The target was the FKBP-type prolyl isomerase domain of trigger factor, a ribosome-associated chaperone, from Neisseria meningitidis serogroup B. Its site spanned a face of beta strands, a cluster of aromatic side chains with neighbouring loops, and the C-terminal tail.

The target sequence was: GDRVIIDFEGKIDGEPFAGGASKNYAFVLGASQMLPEFEAGVVGMKAGESKDVTVNFPEDYHGKDVAGKTAVFTITLNNVSEATLP

The binder, a nanobody, began as: DVQLVESGGGLVQPGGSLRLSCAYSGSIDNILAVDWYRQAPGKERELVAGIYRGGIFGADSTNYADSVKGRFTISRDSAKNTVYLQMNSLKPEDTAVYYCNALRAAGGGFYDYWGQGTQVTVSS

Predicted starting complex, target first:
């Protein structure tokens, strides 16, 4: 899978929540590093694009303040690449 | 810039263990991820494992190639600016040069930095 670098900001009922935002977060698509709905939302995005993605946190999610809740994440795709050899 | 030094490679019997270290230094602000790759003779380089900073609630996340899941563990010691790859239950198929890669954000761009590599040989 491709390596992506994103910004994201999550909101529950229209309100940002602590720990729900990050800048320049990198991960590999298809590696199950993020919640499935979150990763699925990034598939097919182009660099520079922003998109709202709805994520339903599992009831047993380790983040107690959000477990079982629905968030809308605004995701901006900053970069899609493979690591470049020197 | 960023300098990466791998260590911990060597010769080991099948079923053995090794721990690789990747020490990074220099301009190490905004390191987004540290990955281990490997390349066996005649094969393309492949991602082995990665550790990524700053997910939801600031959690690090990890990624493993299917061929190493359950056997290899990646970890980070931020105080020492070092990422480790603990390799257990090693197989001849794990024989390769292992490379550390760091992904850095700087000046509006994203840059990869590579170490020189460390040889791992699994042979009876």
């Amino acid at each position: 899978g491709d390596r992506v670098i994103i910004d994201f900001e999550g909101k529950i009922d229209g309100e940002p929540f602590a720990g729900g935002a990050s800048k320049n977060y990198a991960f590999v698509l298809g590696a199950s590093q993020m919640l499935p709905e979150f990763e699925a939302g990034v598939v097919g995005m182009k660099a520079g694009e922003s998109k709202d993605v709805t994520v339903n946190f599992p009831e047993d999610y380790h983040g107690k303040d959000v477990a079982g809740k629905t968030a809308v994440f605004t995701i901006t795709l900053n970069n899609v690449s493979e690591a470049t050899l020197p | 810039d960023v300098q990466l030094v791998e260590s911990g490679g060597g010769l080991v019997q099948p079923g053995g263990s090794l721990r690789l270290s990747c020490a990074y230094s220099g301009s190490i602000d905004n390191i987004l991820a540290v990955d281990w790759y490997r390349q066996a003779p005649g094969k393309e380089r492949e991602l082995v494992a990665g550790i990524y900073r700053g997910g939801i609630f600031g959690a690090d996340s990890t990624n493993y190639a299917d061929s190493v899941k359950g056997r290899f563990t990646i970890s980070r010691d931020s105080a020492k600016n070092t990422v480790y790859l603990q390799m257990n239950s090693l197989k001849p198929e794990d024989t390769a040069v292992y490379y550390c890669n760091a992904l850095r954000a700087a000046g509006g761009g994203f840059y990869d930095y590579w170490g020189q590599g460390t040889q791992v040989t699994v042979s009876s």

All the structures and effects on binding here came from computer prediction, and none from a laboratory measurement. Residues were numbered sequentially along each chain, without an antibody numbering scheme.

At the outset, the binder's CDR2 placed Ile56 in the aromatic cluster, with Tyr52 and Phe57 on nearby surfaces. Leu32 of CDR1 joined Leu103 and Phe110 of CDR3 around target Ile5, while binder Asp112 and Trp114 met the tail. Each mutant was built on the best design so far, the template, and compared with it.

The first mutant, p.Gly55Met with p.Ile56Met and p.Asp112Asn, was dropped, as it was predicted to bind far worse. Binder Ile56 had rested against target Phe8, Met34, Phe57 and Phe73, and binder Asp112 had formed a salt bridge with target Arg3. The mutant could not be placed reliably. Crowding in CDR2 and loss of the negative charge were both plausible causes.

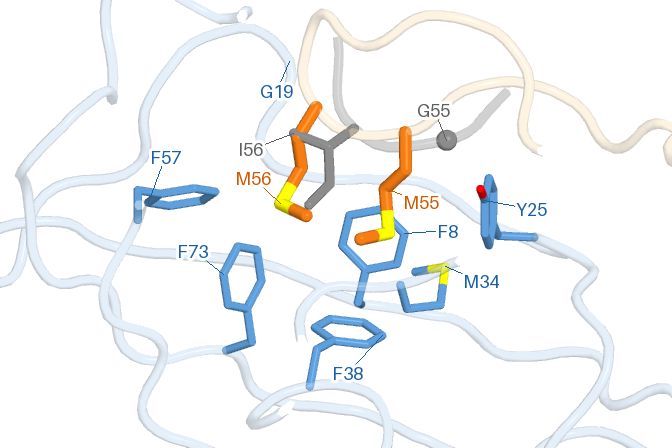
Binder p.Ile56Met and p.Gly55Met near target Phe8, Tyr25 and Met34, with old side chains gray, new ones orange and target residues blue. Throughout, dashed lines are the polar contacts of just the one model drawn; the text follows the consensus of the predictions, so the two can differ.

When it came to p.Gly54Lys, p.Leu103Val and p.Phe110Ala, predicted binding got much worse. Binder Leu103 and Phe110 had both covered target Ile5, and the backbone of binder Gly54 had hydrogen-bonded to target Ser22. No dependable complex emerged, but shortening both CDR3 side chains may have uncovered the strand face.

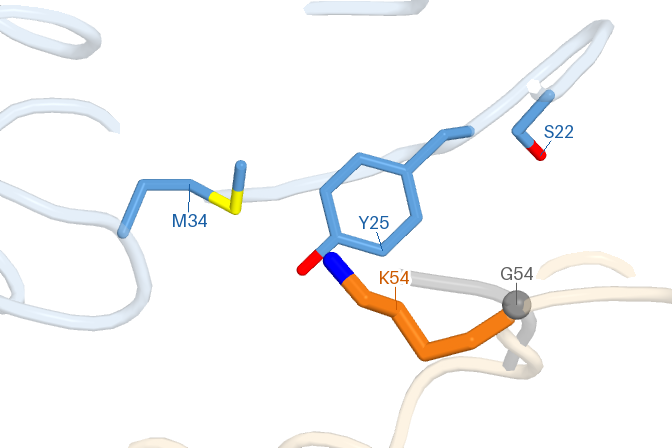
Binder p.Gly54Lys near target Ser22, Tyr25 and Met34, with the mutant laid onto the template's pose.

Under p.Leu32Ala and p.Ala105Val, the modelled interface became weaker. Binder Leu32 had lain against target Ile5 and Asn24, whereas binder Ala105 had only grazed Asn24. The new arrangement was uncertain. Perhaps a larger residue at the margin could not make up for the lost leucine.

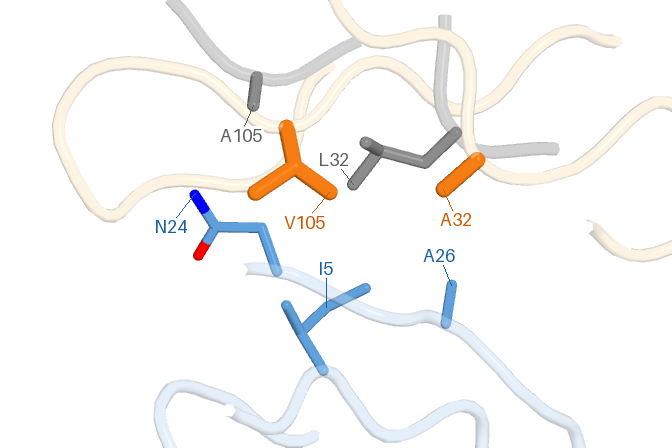
Binder p.Leu32Ala and p.Ala105Val beside target Ile5, Asn24 and Ala26.

Once p.Tyr52Arg and p.Gly55Asp were introduced, binding was expected to fall far below the template's. Binder Tyr52 had leaned on target Ala26, Phe27 and Gln33, and binder Gly55 had brushed target Phe8 and Tyr25. Charges probably suited these largely nonpolar surroundings poorly, though there was no trustworthy pose to show it.

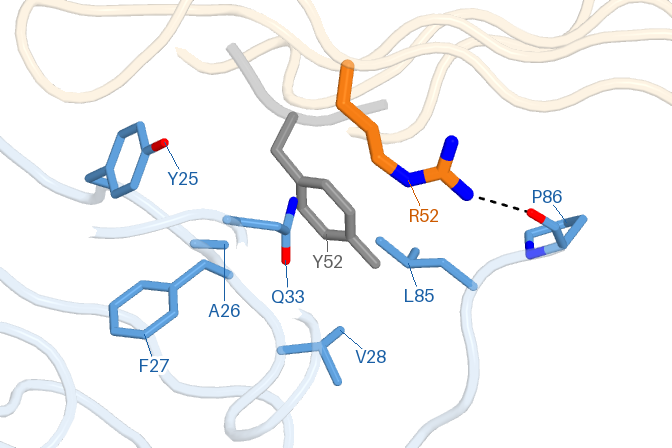
Binder p.Tyr52Arg with target Ala26, Phe27 and Gln33.

In the mutant carrying p.Ile56Leu and p.Phe110Tyr, the predicted interaction was strengthened. Binder Leu56 kept the isoleucine's partners in the aromatic cluster and also reached target Gly20. Binder Tyr110 preserved the ring's contacts with target Ile5, Asn24, Asn78 and Asn79, and added a hydrogen bond to Asn24. Tyrosine made chemical sense on a hydrophobic spot bordered by amides, although either substitution could have supplied the gain. This mutant became the template.

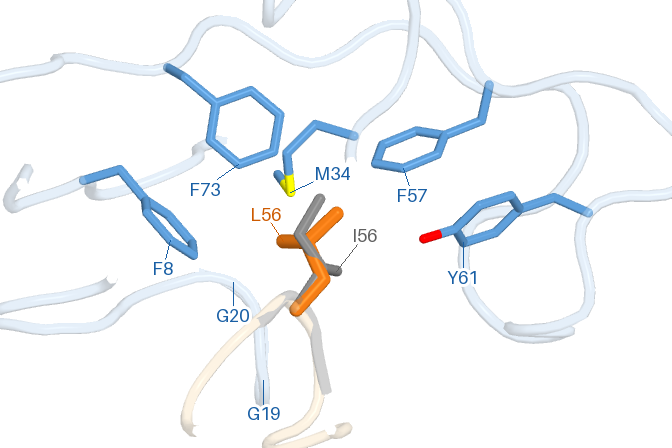
Binder p.Ile56Leu among target Phe8, Gly20, Met34, Phe57 and Phe73.

When p.Leu32Met, p.Leu56Phe and p.Leu103Val were made, computed recognition of the target deteriorated sharply. Binder Leu32 and Leu103 had shared target Ile5, while binder Leu56 had occupied the aromatic cluster. A rigid ring may have been too bulky there, or valine too short at position 103. Without a credible complex, these remained guesses.

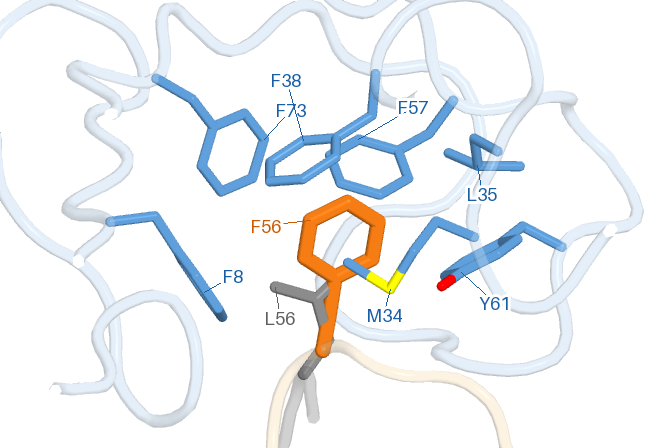
Binder p.Leu56Phe among target Phe8, Met34, Phe57 and Phe73.

The mutant with p.Tyr52Ile, p.Leu103Met and p.Asp112Arg was set aside, with far poorer predicted binding. Its position on the target was unresolved. It lacked the binder ring that had met target Phe27, altered a neighbour of target Ile5, and put a positive charge where aspartate had paired with target Arg3, which could have turned attraction into repulsion.

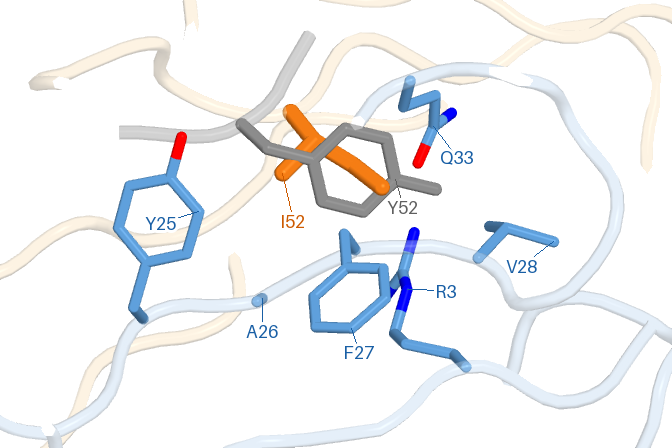
Binder p.Tyr52Ile near target Ala26, Phe27 and Gln33.

As for p.Gly54Lys on its own, predicted binding got worse. The backbone hydrogen bond to target Ser22 survived, and binder Asp112 even recovered a hydrogen bond to the backbone of target Thr84 that the template lacked. The contacts did not explain the decline.

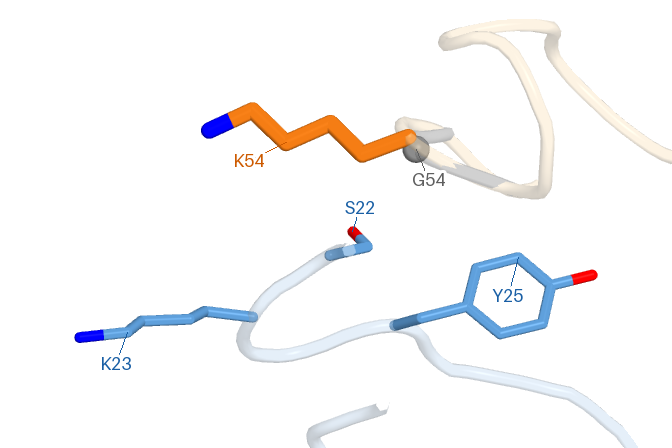
Binder p.Gly54Lys beside target Ser22, Lys23 and Tyr25.

Under p.Ile28Thr, p.Leu56Ile and p.Tyr110Phe, the interface was predicted to become much weaker. This was the starting sequence again except at binder position 28, where isoleucine had made no lasting target contact. Undoing the accepted substitutions presumably cost their contact with target Gly20 and hydrogen bond to target Asn24. Since the mutant also lacked a reliable pose, threonine may have disturbed CDR1 itself.

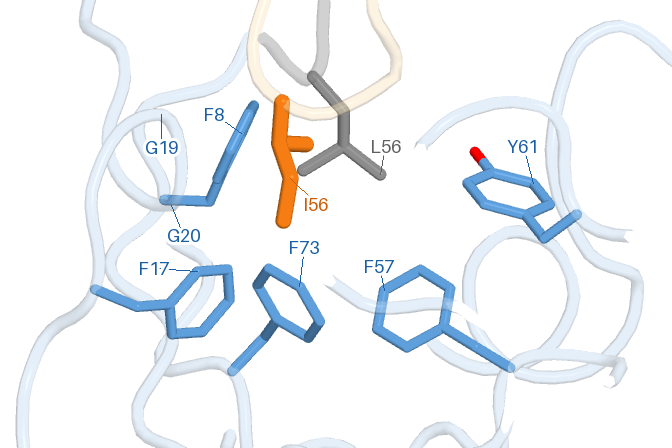
Binder p.Leu56Ile with target Phe8, Gly20, Phe57 and Phe73.

Once p.Leu32Val, p.Tyr110Thr and p.Asp112Val were in place, expected binding decreased relative to the template. Binder Val32 only skimmed target Asn24, and binder Val112 could not keep the salt bridge to target Arg3. Binder Thr110 left the tyrosine's patch for target Val80 and a backbone hydrogen bond with Ser81. Target Arg3 found new partners in binder Asp35 and Asn101, but these apparently did not repay the losses.

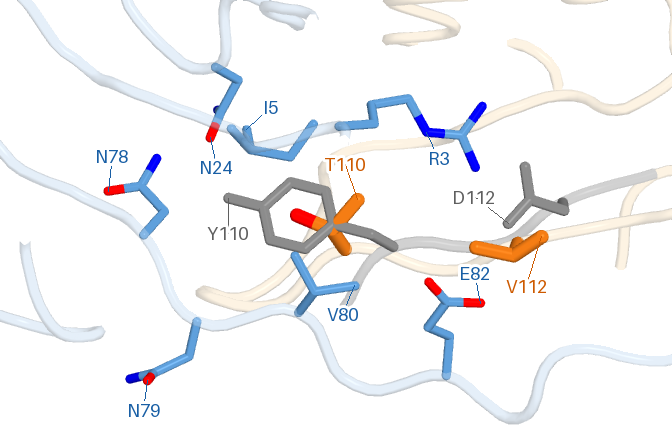
Binder p.Tyr110Thr and p.Asp112Val with target Arg3, Ile5, Asn24 and Val80.

In the mutant combining p.Gly55Ser, p.Leu56Lys and p.Leu103Thr, the modelled interaction was greatly weakened. No convincing placement was found. The binder's leucines had faced the aromatic cluster and target Ile5, so their polar replacements were likely mismatched, particularly if the lysine's charge had to be buried among phenylalanines.

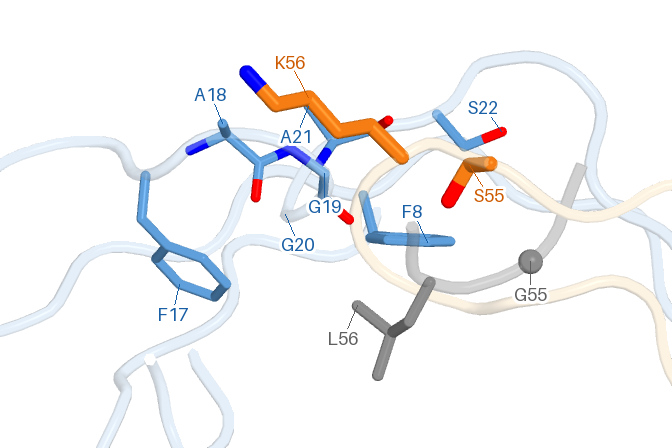
Binder p.Leu56Lys and p.Gly55Ser near target Phe8, Phe17 and Gly19, with the mutant laid onto the template's pose.

When p.Arg53Met, p.Gly54Lys and p.Phe57Met were made together, predicted recognition improved, and the mutant became the template. Binder Met57 kept the backbone hydrogen bond to target Gly19 and the contacts with Tyr61 and Val66, while giving up target Phe17 and Ala18. Binder Met53, like the arginine, scarcely reached target Tyr25. Elsewhere, binder Tyr52 gained target Val28, but binder Leu56 lost target Gly20 and Met34, and binder Asn63 lost a hydrogen bond to target Gln33. These contacts offered no clear explanation. Lys54 had been unfavorable alone, which suggested that the benefit came from its companions or from the combination.

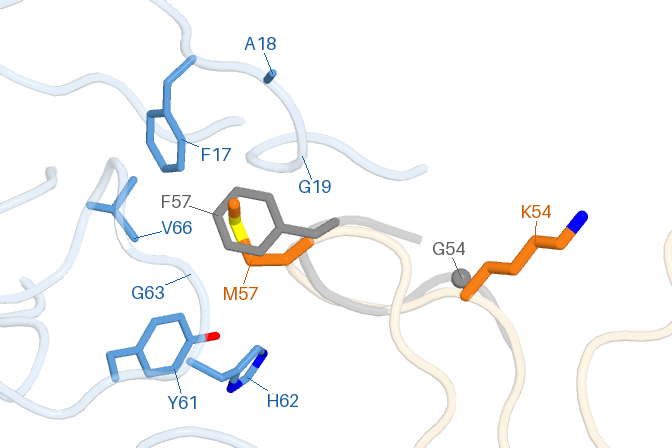
Binder p.Phe57Met and p.Gly54Lys, shown with target Phe17, Gly19, Tyr61 and Val66.

The p.Asp35Ala mutant was a keeper, predicted to bind better, and served as the next template. Binder Asp35, in CDR1, had made only glancing contact with target Arg3, and alanine made no persistent target contact. The hydrogen bond from binder Asn63 to target Gln33 returned. One possible reading was that the aspartate had paid the cost of shedding water near the interface without earning a good salt bridge in return.

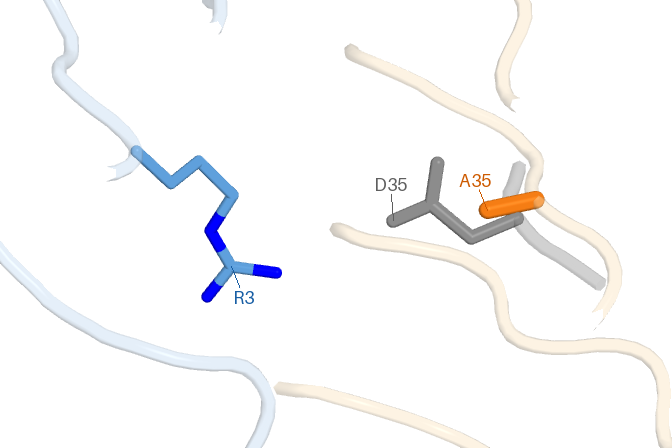
Binder p.Asp35Ala, shown with target Arg3.

When it came to p.Tyr52Asn, computed binding got far worse. Binder Tyr52 had spread across target Tyr25, Ala26, Phe27, Val28 and Gln33. Asparagine retained Tyr25 and hydrogen-bonded to the Ala26 backbone, but the binder shifted, and its Asn63 and Asp112 lost contacts too. This single substitution suggested that the broad ring helped seat the whole nanobody.

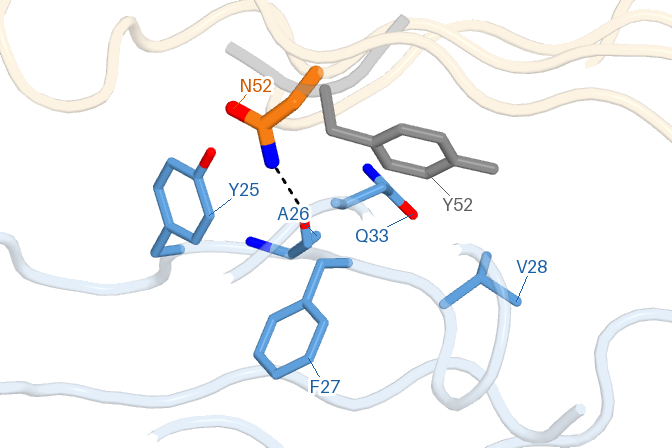
Binder p.Tyr52Asn with target Tyr25, Ala26, Phe27, Val28 and Gln33.

Under p.Leu32Thr, the predicted interface became weaker. Binder Thr32 traded the leucine's packing against target Ile5 and Asn24 for a hydrogen bond to the Asn24 backbone. Binder Tyr110 also stopped resting against that asparagine, although binder Ala105 now did. Here too, a new hydrogen bond seemed to be worth less than the nonpolar contact it replaced.

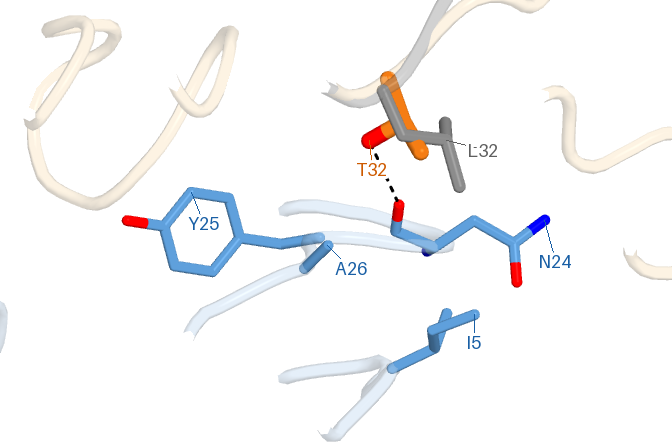
Binder p.Leu32Thr beside target Ile5 and Asn24.

Once p.Met53Ser and p.Met57Phe were introduced, binding was expected to drop steeply relative to the template. The restored binder Phe57 kept all of the methionine's partners, which by now included target Phe17 again, and added target Ala18. Binder Ser53 stayed at the fringe of target Tyr25, and binder Asn63 lost its hydrogen bond to target Gln33. Such modest changes did not account for so large a fall, and neither substitution could be singled out.

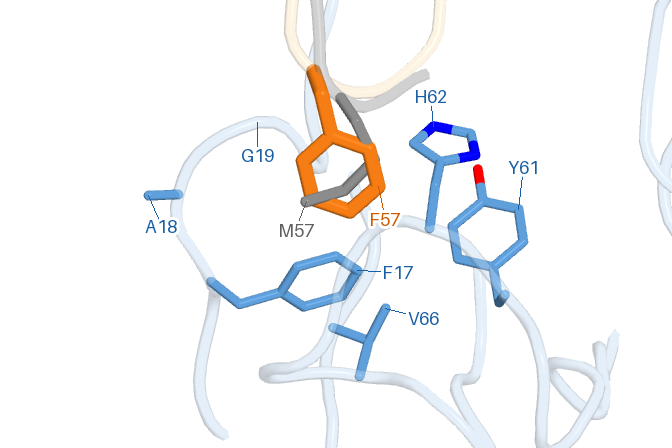
Binder p.Met57Phe among target Phe17, Ala18, Gly19, Tyr61 and Val66.

In the mutant with p.Tyr52Glu and p.Leu56Val, the predicted interaction was severely weakened. Its geometry remained in doubt. Glutamate probably could not replace the binder's ring along target Tyr25 to Val28, and valine may have been too short to reach target Phe8, Phe57 and Phe73 as leucine had.

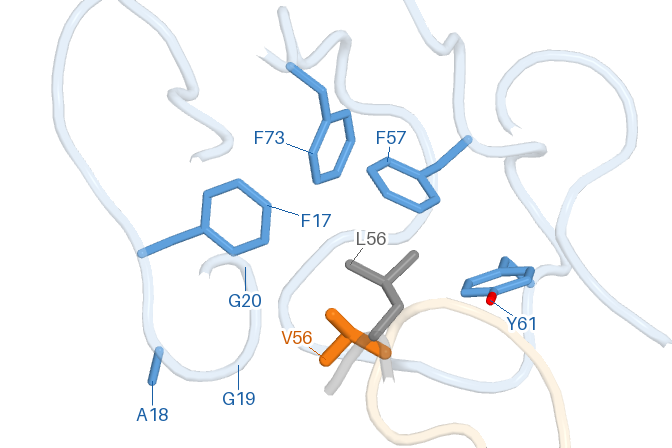
Binder p.Leu56Val near target Phe57, Tyr61 and Phe73.

When p.Leu32Pro, p.Lys54Tyr and p.Tyr110Ser were made, modelled recognition deteriorated greatly. Binder Pro32 now touched target Ala26 and binder Ser110 hydrogen-bonded to target Arg3, so both positions had left target Ile5 and Asn24. Binder Tyr54 found target Phe27, Gln33 and Met34, but the binder's framework lost contacts at Tyr37 and Asn63. The new contacts appeared to be a poor exchange for the old.

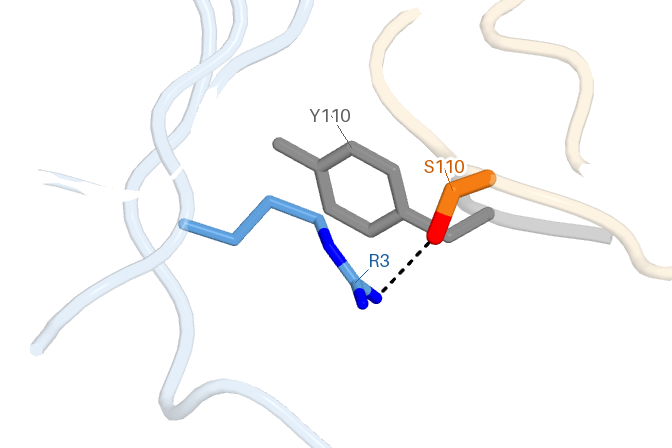
Binder p.Tyr110Ser with target Arg3, the old binder laid onto the new pose.

The mutant with p.Leu32Tyr, p.Leu56Tyr and p.Asp112Val was discarded, being predicted to bind far worse. It gave no dependable structure. Tyrosines may have overfilled the spaces that the binder's leucines had occupied beside target Ile5 and in the aromatic cluster, and valine offered no charge to target Arg3.

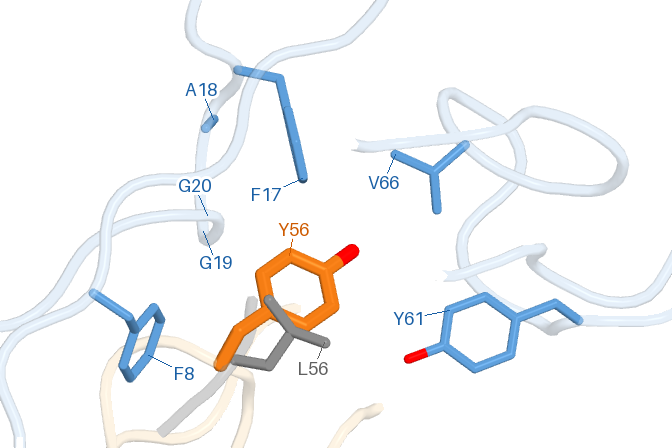
Binder p.Leu56Tyr near target Phe8, Phe17 and Tyr61.

The best design overall was therefore the template established by p.Asp35Ala, which also carried p.Arg53Met, p.Gly54Lys, p.Ile56Leu, p.Phe57Met and p.Phe110Tyr. It was predicted to bind far better than the starting nanobody, with moderate confidence in the modelled interface.

Its sequence was: DVQLVESGGGLVQPGGSLRLSCAYSGSIDNILAVAWYRQAPGKERELVAGIYMKGLMGADSTNYADSVKGRFTISRDSAKNTVYLQMNSLKPEDTAVYYCNALRAAGGGYYDYWGQGTQVTVSS

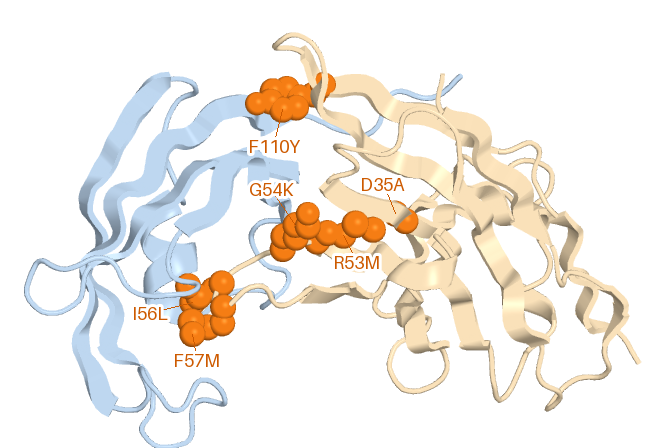
The whole final complex, with the target pale blue, the binder pale orange and the side chains that differed from the start as orange spheres.

So what did this target want from a binder? In CDR2, the predictions favored a broad aromatic side chain, Tyr52, along target Tyr25 to Val28, and a medium-sized aliphatic one, Leu56, against target Phe8, Phe57 and Phe73. They preferred methionines at binder positions 53 and 57, although these were never tested separately, and the backbone at 57 stayed paired with target Gly19.

On the strand face, they favored hydrophobic cover for target Ile5 from binder Leu32, Leu103 and Tyr110, with the tyrosine also hydrogen-bonding to target Asn24. Target Arg3 was best served by an acid at binder position 112 and a small neutral residue at 35, though positions 103 and 112 were only ever changed alongside others. The binder's framework, which was never varied, completed the interface, with Ser61 and Asn63 at target Gln33, and binder Tyr37, Arg45 and Trp114 along the tail.

The predictions argued against losing the ring at binder position 52 or shortening the leucine at 32. On the less direct evidence of combined substitutions, they also discouraged charges or aromatic rings at 56, small residues at 110, and replacing Gly55 or Asp112. A new hydrogen bond accompanied improvement when the existing packing was kept, but did not rescue the mutants that gave that packing up.